# Mutating a nanobody against an E3 ubiquitin ligase

The target is an E3 ubiquitin protein ligase from Pancrustacea, possibly just one domain of it.

Target sequence: MEEYQSQIGEAQTLLGEKTAALERENFRLRRVQEEVAALRRRLERAQRMELAGTADEVLQEEVREYKEQLTCPSCKVKKKDAVLTKCFHVFCFDCLRTRYETRQRKCPKCNAAFGANDYHRLYLS

Starting nanobody, numbered sequentially along the chain: QVQLVESGGGLVQAGGSLRLSCAASGYTSGIFQMGWFRQAPGKEREGVAAMLLITDTPLYADSVKGRFTISRDKGKNTVYLQMDSLKPEDTATYYCAAWVVSPRLGDPRHWGQGTQVTVSS

Structure prediction before any mutation:
């Protein structure tokens, strides 16, 4: 019995290591996908600016950039209204709470681990 | 490359105040957030305060809310940390940090060399 329990422990350790490796590779894939998306947005913006014929169109593009900077980088829908105090990356509260509740307790930007006391609402006026 | 230079650390008695400053130079156009972390011997480095530069929105750890104030000079890449009502547990090396846009690298933090803050009882 002790020999089988030792073998189970070793298998559990190996499974944990491979799961962690897979998580790291998935995180790297998401980072590359974000870079591709960022490059696509820059290309589209350059094409719109090439076609822009007025100062009003240039100003509208600047507003779009500001709105993007204020939007949660995880869901890309809701505004930034929460912070991870371990790394001070900022997201929407729903994204951080959902990650905590589903045990995906890592920062979407830097993969830093966080606990229940590490994410907080920001109240913007 | 981004270079961060902290100043303003020192020795102060409990209840006293210090003001830290951090100046960024070099490649600063990608910086979207600046702030402070601290590390006491034998402890993990922890976040203290940060500022989202686009909106000048301050962010604070719970342990320093109401006692510390982060601010910056508009038009300069310099942030300040005013530390009031200091306690012995605030004793640590304080590091300036700058968050630089890099989606592939996860918008990494760049670090200064640190400045020592010692609060005596």
């Amino acid at each position: 019995m002790e020999e089988y329990q030792s073998q189970i422990g070793e298998a559990q350790t190996l499974l944990g290591e491979k799961t962690a490796a897979l998580e790291r590779e998935n995180f790297r894939l998401r980072r590359v996908q974000e870079e591709v998306a960022a490059l696509r947005r820059r290309l589209e913006r350059a094409q719109r600016m090439e076609l822009a014929g007025t100062a009003d169109e240039v100003l509208q593009e600047e507003v779009r950039e500001y709105k993007e900077q204020l939007t949660c980088p995880s869901c890309k829908v809701k505004k930034k209204d929460a912070v991870l105090t371990k790394c001070f990356h900022v997201f929407c509260f729903d994204c951080l709470r959902t990650r905590y509740e589903t045990r995906q307790r890592k920062c979407p930007k830097c993969n830093a681990a966080f606990g229940a006391n590490d994410y907080h609402r920001l109240y913007l006026s | 490359q981004v270079q961060l230079v902290e100043s303003g650390g020192g020795l102060v008695q409990a209840g006293g105040s210090l003001r830290l400053s951090c100046a960024a130079s070099g490649y600063t156009s990608g910086i979207f957030q600046m702030g402070w972390f601290r590390q006491a011997p034998g402890k993990e480095r922890e976040g203290v305060a940060a500022m989202l530069l686009i909106t000048d929105t301050p962010l604070y750890a719970d342990s320093v809310k109401g006692r510390f104030t982060i601010s910056r000079d508009k038009g300069k890449n310099t942030v300040y940390l005013q530390m009031d009502s200091l306690k012995p547990e605030d004793t640590a090396t304080y590091y300036c940090a700058a968050w630089v846009v890099s989606p592939r690298l996860g918008d990494p933090r760049h670090w200064g060399q640190g400045t020592q803050v010692t609060v005596s009882s």

All structures and binding effects here are predictions from computer models, not measurements.

## A50M/I54M/D107W

Problem: In the starting binder, the first reference, CDR2's Ala50 rests on target Phe88 and Ile54 on target Tyr66, Gln69 and Leu70. CDR3's Asp107 grazes target His89 and Lys109. What happens when all three grow?

Solution: Predicted affinity decreases sharply. No reliable binding arrangement emerges, perhaps because the added bulk crowds the interface.

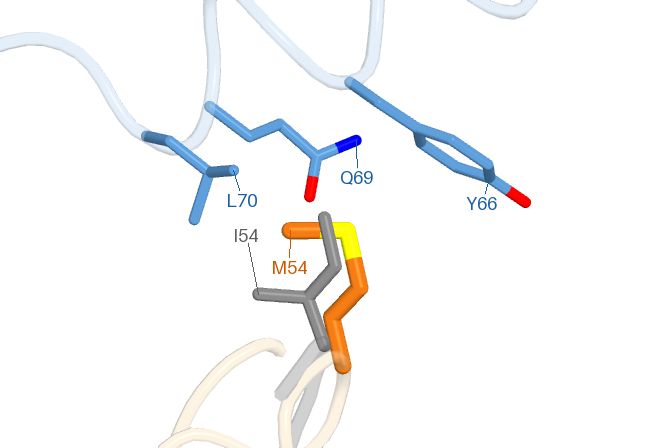
I54M overlaid on the earlier pose near target Tyr66, Gln69 and Leu70, with the old side chain gray, the new orange and target residues blue. The close-ups each come from a single predicted structure, whose polar contacts are dashed; a bond that most other predictions lack is treated as absent in the text.

## S102Y/R104S

Problem: In CDR3, Ser102 has no steady partner, while Arg104 lies against target Glu35. How does this pair of mutations fare?

Solution: The mutant outperforms in silico and becomes the reference. Tyr102 packs against target Arg42, and Ser104's backbone hydrogen-bonds to Glu35. The aromatic ring plausibly adds useful contact surface, though neither mutation is isolated.

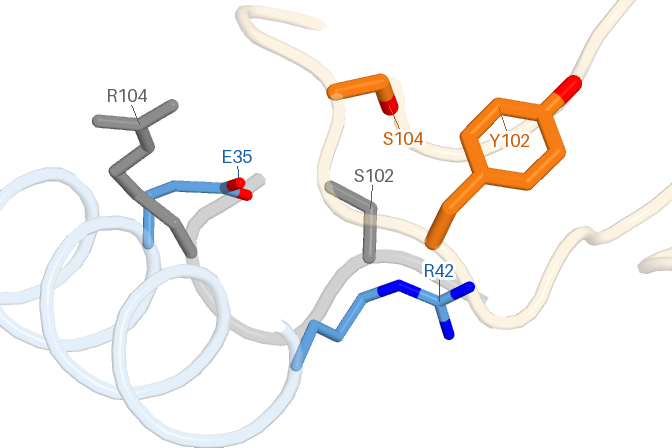
S102Y/R104S beside target Glu35 and Arg42, with the old binder overlaid on the new pose.

## S29P/S104R/P108Y

Problem: CDR1's Ser29 lacks lasting contacts, Ser104 bonds through its backbone to target Glu35, and CDR3's Pro108 brushes target His89 and Lys109. What do these replacements bring?

Solution: A large predicted loss. The binder shifts, and Pro29 only skims target Arg45. Tyr108 hydrogen-bonds to target Arg41 and Arg104's backbone to target Glu68, but Arg104 also presses against target Arg48, and binder Pro103 leaves target Ala38 and Leu39. Charge repulsion and lost packing may outweigh the new bonds.

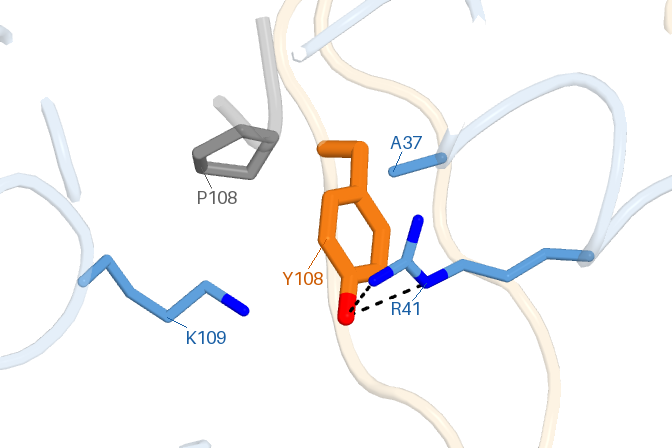
P108Y with target Ala37, Arg41 and Lys109, the old binder overlaid on the new pose.

## Y102S/P103R/P108Y

Problem: Tyr102 leans on target Arg42, Pro103 on target Glu35, Ala38 and Leu39, and Pro108 lightly on target His89 and Lys109. Where does this CDR3 mutant rank?

Solution: It ranks lower. In a shifted pose, Ser102 hardly reaches target Ala37, while Arg103 meets target Glu44 and Tyr108 target Glu34. Binder Trp99 loses its hydrogen bond to target His89. Removing the rings at 102 and 103 probably weakens the fit against the helix.

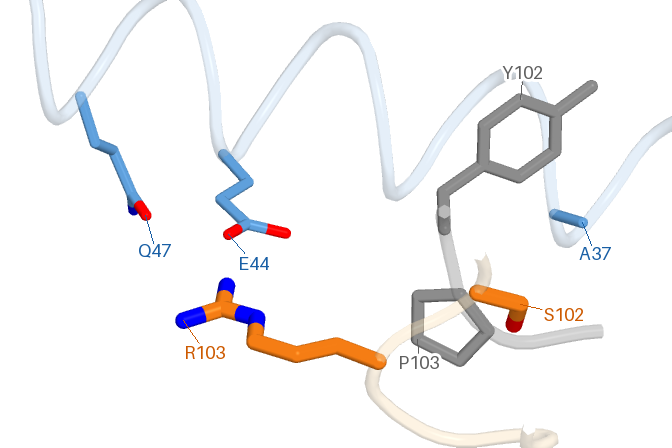
Y102S/P103R with target Ala37, Glu44 and Gln47, the old binder overlaid on the new pose.

## A50M

Problem: Ala50 sets its methyl group against target Phe88. What does a longer hydrophobic side chain do on its own?

Solution: Predicted affinity decreases steeply, and the model finds no convincing pose. There is probably too little room beside Phe88, which could also explain the first mutant's result.

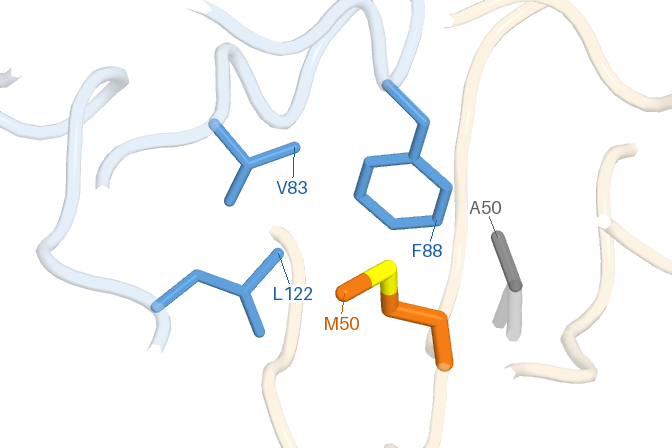
A50M near target Val83, Phe88 and Leu122.

## F32Y/T55G

Problem: CDR1's Phe32 grazes target Gln69 and Lys80, and CDR2's Thr55 grazes target Leu70, Leu124 and Ser125. What follows from adding a hydroxyl to one and removing the other's side chain?

Solution: The mutant ranks far lower. Tyr32 makes only faint contacts and Gly55 no steady ones. Binder Leu59 gains target Val83, while binder Arg109 stops packing against target His89. These modest changes do not explain so large a drop.

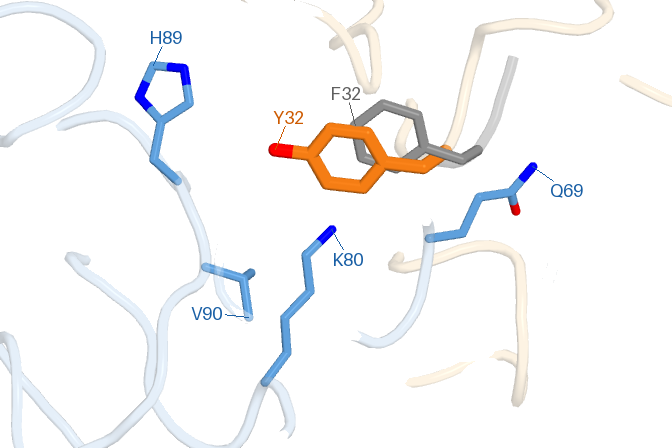
F32Y among target Gln69, Lys80, His89 and Val90.

## L52A/T55N

Problem: CDR2's Leu52 sits against target Leu124, which Thr55 also brushes. How do a smaller residue at 52 and an amide at 55 compare?

Solution: They underperform badly in silico, leaving the binder's placement uncertain. Both mutations remove nonpolar surface that likely helps cover Leu124.

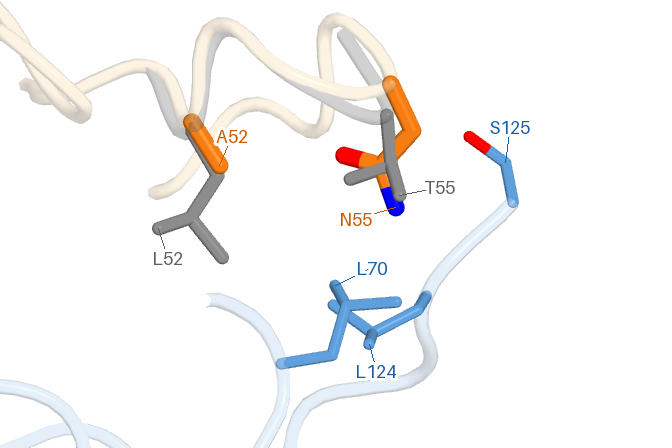
L52A/T55N overlaid on the earlier pose near target Leu70, Leu124 and Ser125.

## D56M/P103K

Problem: CDR2's Asp56 has no regular partner, whereas Pro103 nestles against target Glu35, Ala38 and Leu39. What is the effect of long, flexible replacements?

Solution: The predicted loss is large, with no dependable pose. Lysine may loosen a loop that proline holds in shape, although D56M could also contribute.

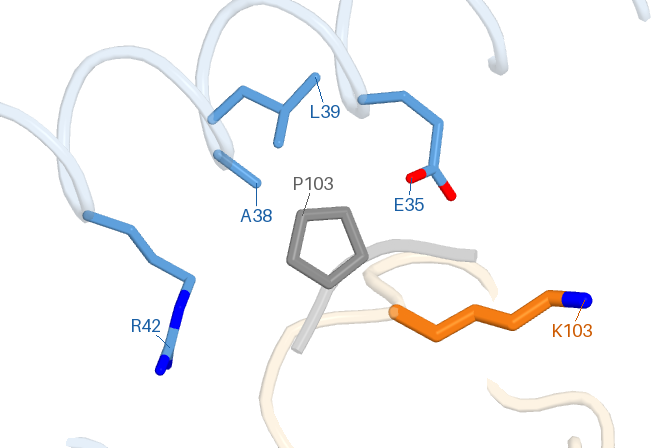
P103K overlaid on the earlier pose near target Glu35, Ala38, Leu39 and Arg42.

## W99D/L105G/G106A

Problem: In CDR3, Trp99 contacts target Phe88 and His89, hydrogen-bonding to the latter. Leu105 touches target Glu35, and Gly106 has no steady contact. What does this triple mutation do?

Solution: Predicted affinity increases, making this the reference. Asp99 scarcely reaches His89, but the binder shifts and the backbones of Gly105 and Ala106 hydrogen-bond to target Lys109. Binder Phe32 gains packing on target Lys80, binder Gln33 on Phe88, and framework Gly47 forms a backbone hydrogen bond with target Lys86. Shedding bulk may let the binder settle closer, though no single mutation can be credited.

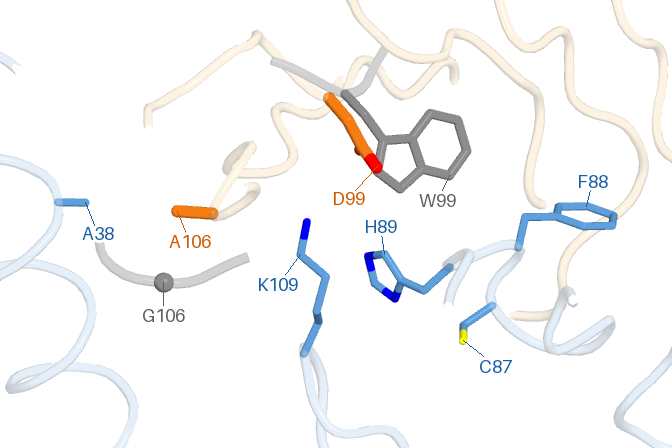
W99D/G106A with target Ala38, Cys87, Phe88, His89 and Lys109.

## S104R

Problem: Ser104 now hydrogen-bonds to target Arg41 and, through its backbone, to target Glu68. How does arginine alone fare in this setting?

Solution: It brings a predicted gain and is carried forward. Arg104 keeps the Glu68 bond, forms a salt bridge with target Glu34 and lies along target Ala37, Ala38 and Lys76. These contacts apparently outweigh Lys76's like charge. In the earlier triple mutant this arginine faced target Arg48, so its value seems to depend on loop placement.

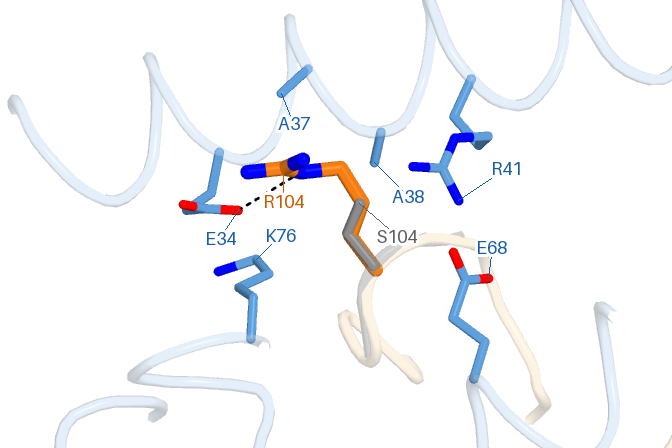
S104R among target Glu34, Ala37, Ala38, Arg41, Glu68 and Lys76.

## T57V/V101P

Problem: CDR2's Thr57 rests on target Leu124, and CDR3's Val101 on target Gln69. What comes of valine and proline here?

Solution: The mutant ranks much lower. Val57 keeps Leu124, but Pro101 has no steady partner. Binder Pro103 leaves target Arg41 and Arg42, and Arg104's salt bridge breaks, suggesting that proline at 101 distorts CDR3.

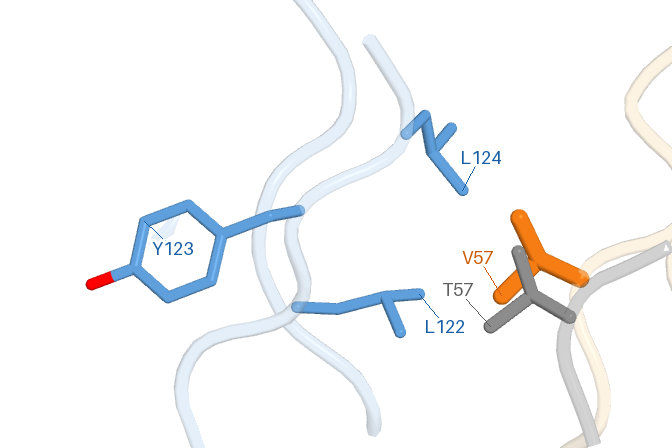
T57V beside target Leu122, Tyr123 and Leu124.

## G105H/A106G

Problem: Gly105 and Ala106 both hydrogen-bond to target Lys109 through their backbones. What happens when their side chains change?

Solution: Predicted affinity decreases greatly. Both backbones switch to target Glu35. Binder Tyr102 gains a hydrogen bond to target Arg45 but leaves target Ala38, and binder Phe32 and Pro103 lose packing too. The Gly-Ala pair probably favors a turn that faces Lys109.

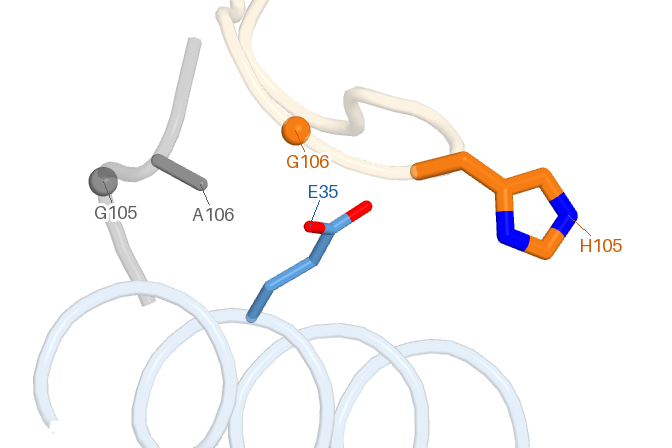
G105H/A106G near target Glu35, with the old binder overlaid on the new pose.

## T55P

Problem: Thr55 now sits against target Leu124. How does proline compare?

Solution: It underperforms heavily in silico. Pro55 retains Leu124, but binder Ile54 loses target Gln69 and Leu70, and binder Phe32 loses target Lys80. Proline's constrained backbone likely pulls its neighbor out of place.

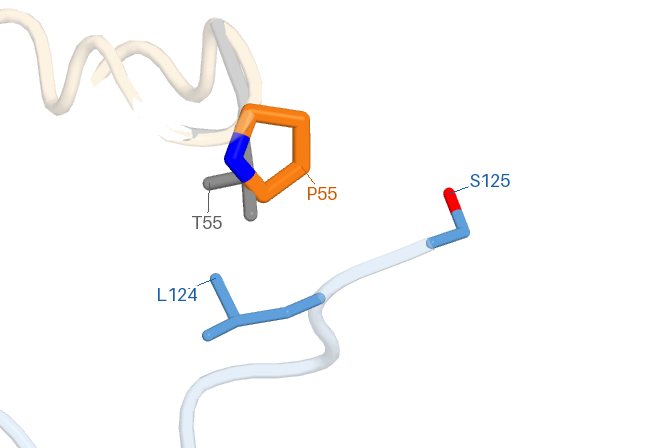
T55P beside target Leu124 and Ser125.

## T55V/V101S/R109H

Problem: Thr55 touches target Leu124 and Val101 target Gln69. CDR3's Arg109 packs against target His89 and hydrogen-bonds to both it and the backbone of target Cys87. What is the combined effect?

Solution: The result is a large predicted loss. The pose shifts, Val55 moves to target Leu70, Ser101 loses contact, and His109 keeps His89 but not Cys87. Binder Asp99 gains a salt bridge with target Lys109, yet Arg104 loses its own and Pro103 leaves target Arg41 and Arg42. CDR3's weakened hold on the helix may be responsible.

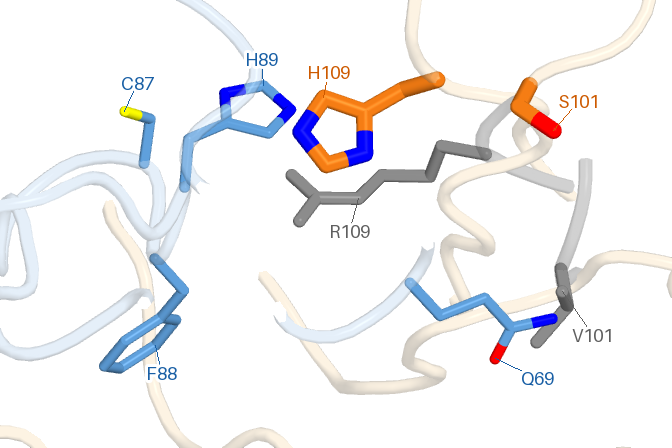
V101S/R109H with target Gln69, Cys87, Phe88 and His89.

## T55V/L59R

Problem: Thr55 contacts target Leu124, while CDR2's Leu59 lies against target Phe88 and Leu122. How does this mutant rank?

Solution: Far lower, and without a credible pose. Arginine probably suits this hydrophobic patch poorly, but T55V may share the cost.

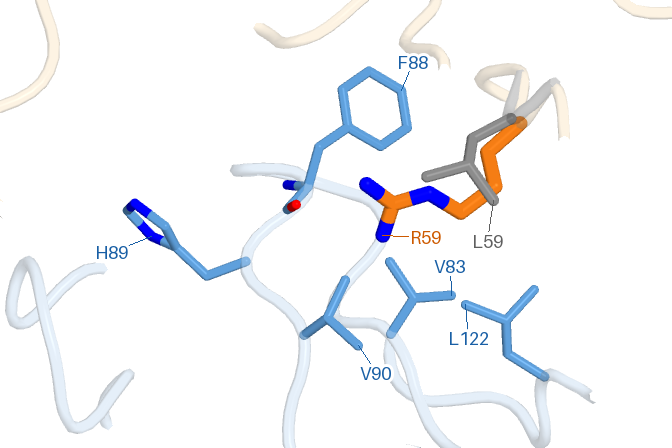
L59R overlaid on the earlier pose near target Val83, Phe88, His89, Val90 and Leu122.

## F32L/V101S

Problem: Phe32 leans on target Lys80, and Val101 on target Gln69. What do smaller side chains change?

Solution: Predicted affinity decreases. Leu32 turns to Gln69, and Ser101 has no lasting contact. Binder Asp107 pairs with target Lys109, but Arg104's salt bridge disappears. It does so in every mutant replacing Val101, suggesting that valine helps position the loop.

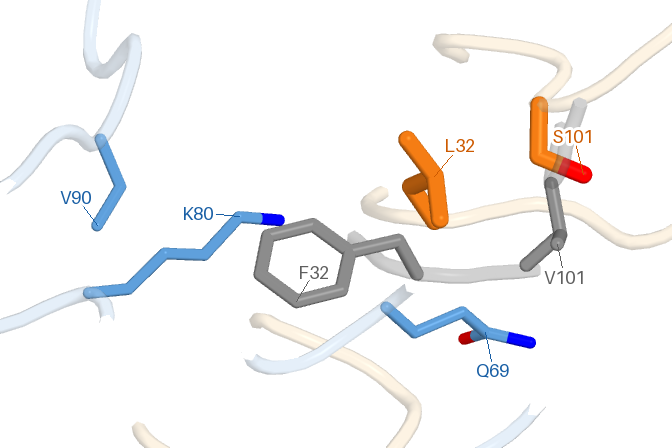
F32L/V101S near target Gln69, Lys80 and Val90.

## What this target wants

The best design carries W99D/S102Y/L105G/G106A, with Arg104 restored. It ranks far higher than the start, and its interface is predicted with confidence.

Final sequence: QVQLVESGGGLVQAGGSLRLSCAASGYTSGIFQMGWFRQAPGKEREGVAAMLLITDTPLYADSVKGRFTISRDKGKNTVYLQMDSLKPEDTATYYCAADVVYPRGADPRHWGQGTQVTVSS

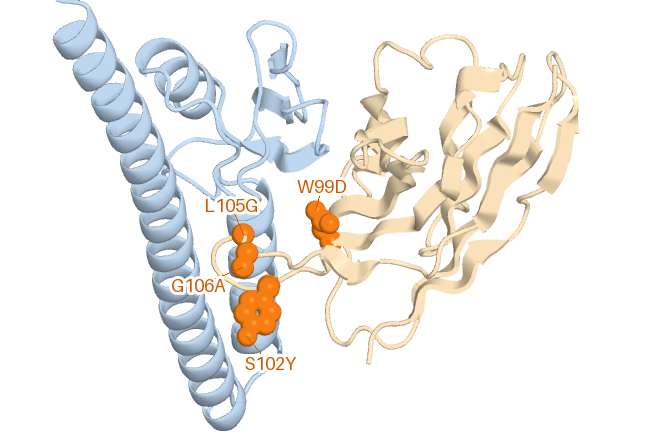
The final complex, with the target pale blue, the binder pale orange and side chains that differ from the start as orange spheres.

The predictions favor snug, uncharged side chains around target Phe88: tiny Ala50, aromatic Phe37 and aliphatic Leu59, with Gln33 bonding to the target backbone. Nearby, the binder's Ile54 covers target Tyr66, Gln69 and Leu70, and its Thr55 and Thr57 meet target Leu124. Binder Leu52 and Phe32 supply nonpolar surface for target Val90 and Lys80, respectively.

In CDR3, they favor Val101 against target Gln69, the rings of Tyr102 and Pro103 against the helix bearing target Arg42, and Arg104 placed to reach target Glu34. Small Gly105 and Ala106 offer backbone bonds to target Lys109, while the binder's long, polar Arg109 spans target Cys87 and His89.

The clearest mutations to avoid are A50M and T55P, each costly alone in the models. Combined mutants also argue, less directly, against charge at 59 and against replacing Val101, Pro103 or the Gly105-Ala106 pair.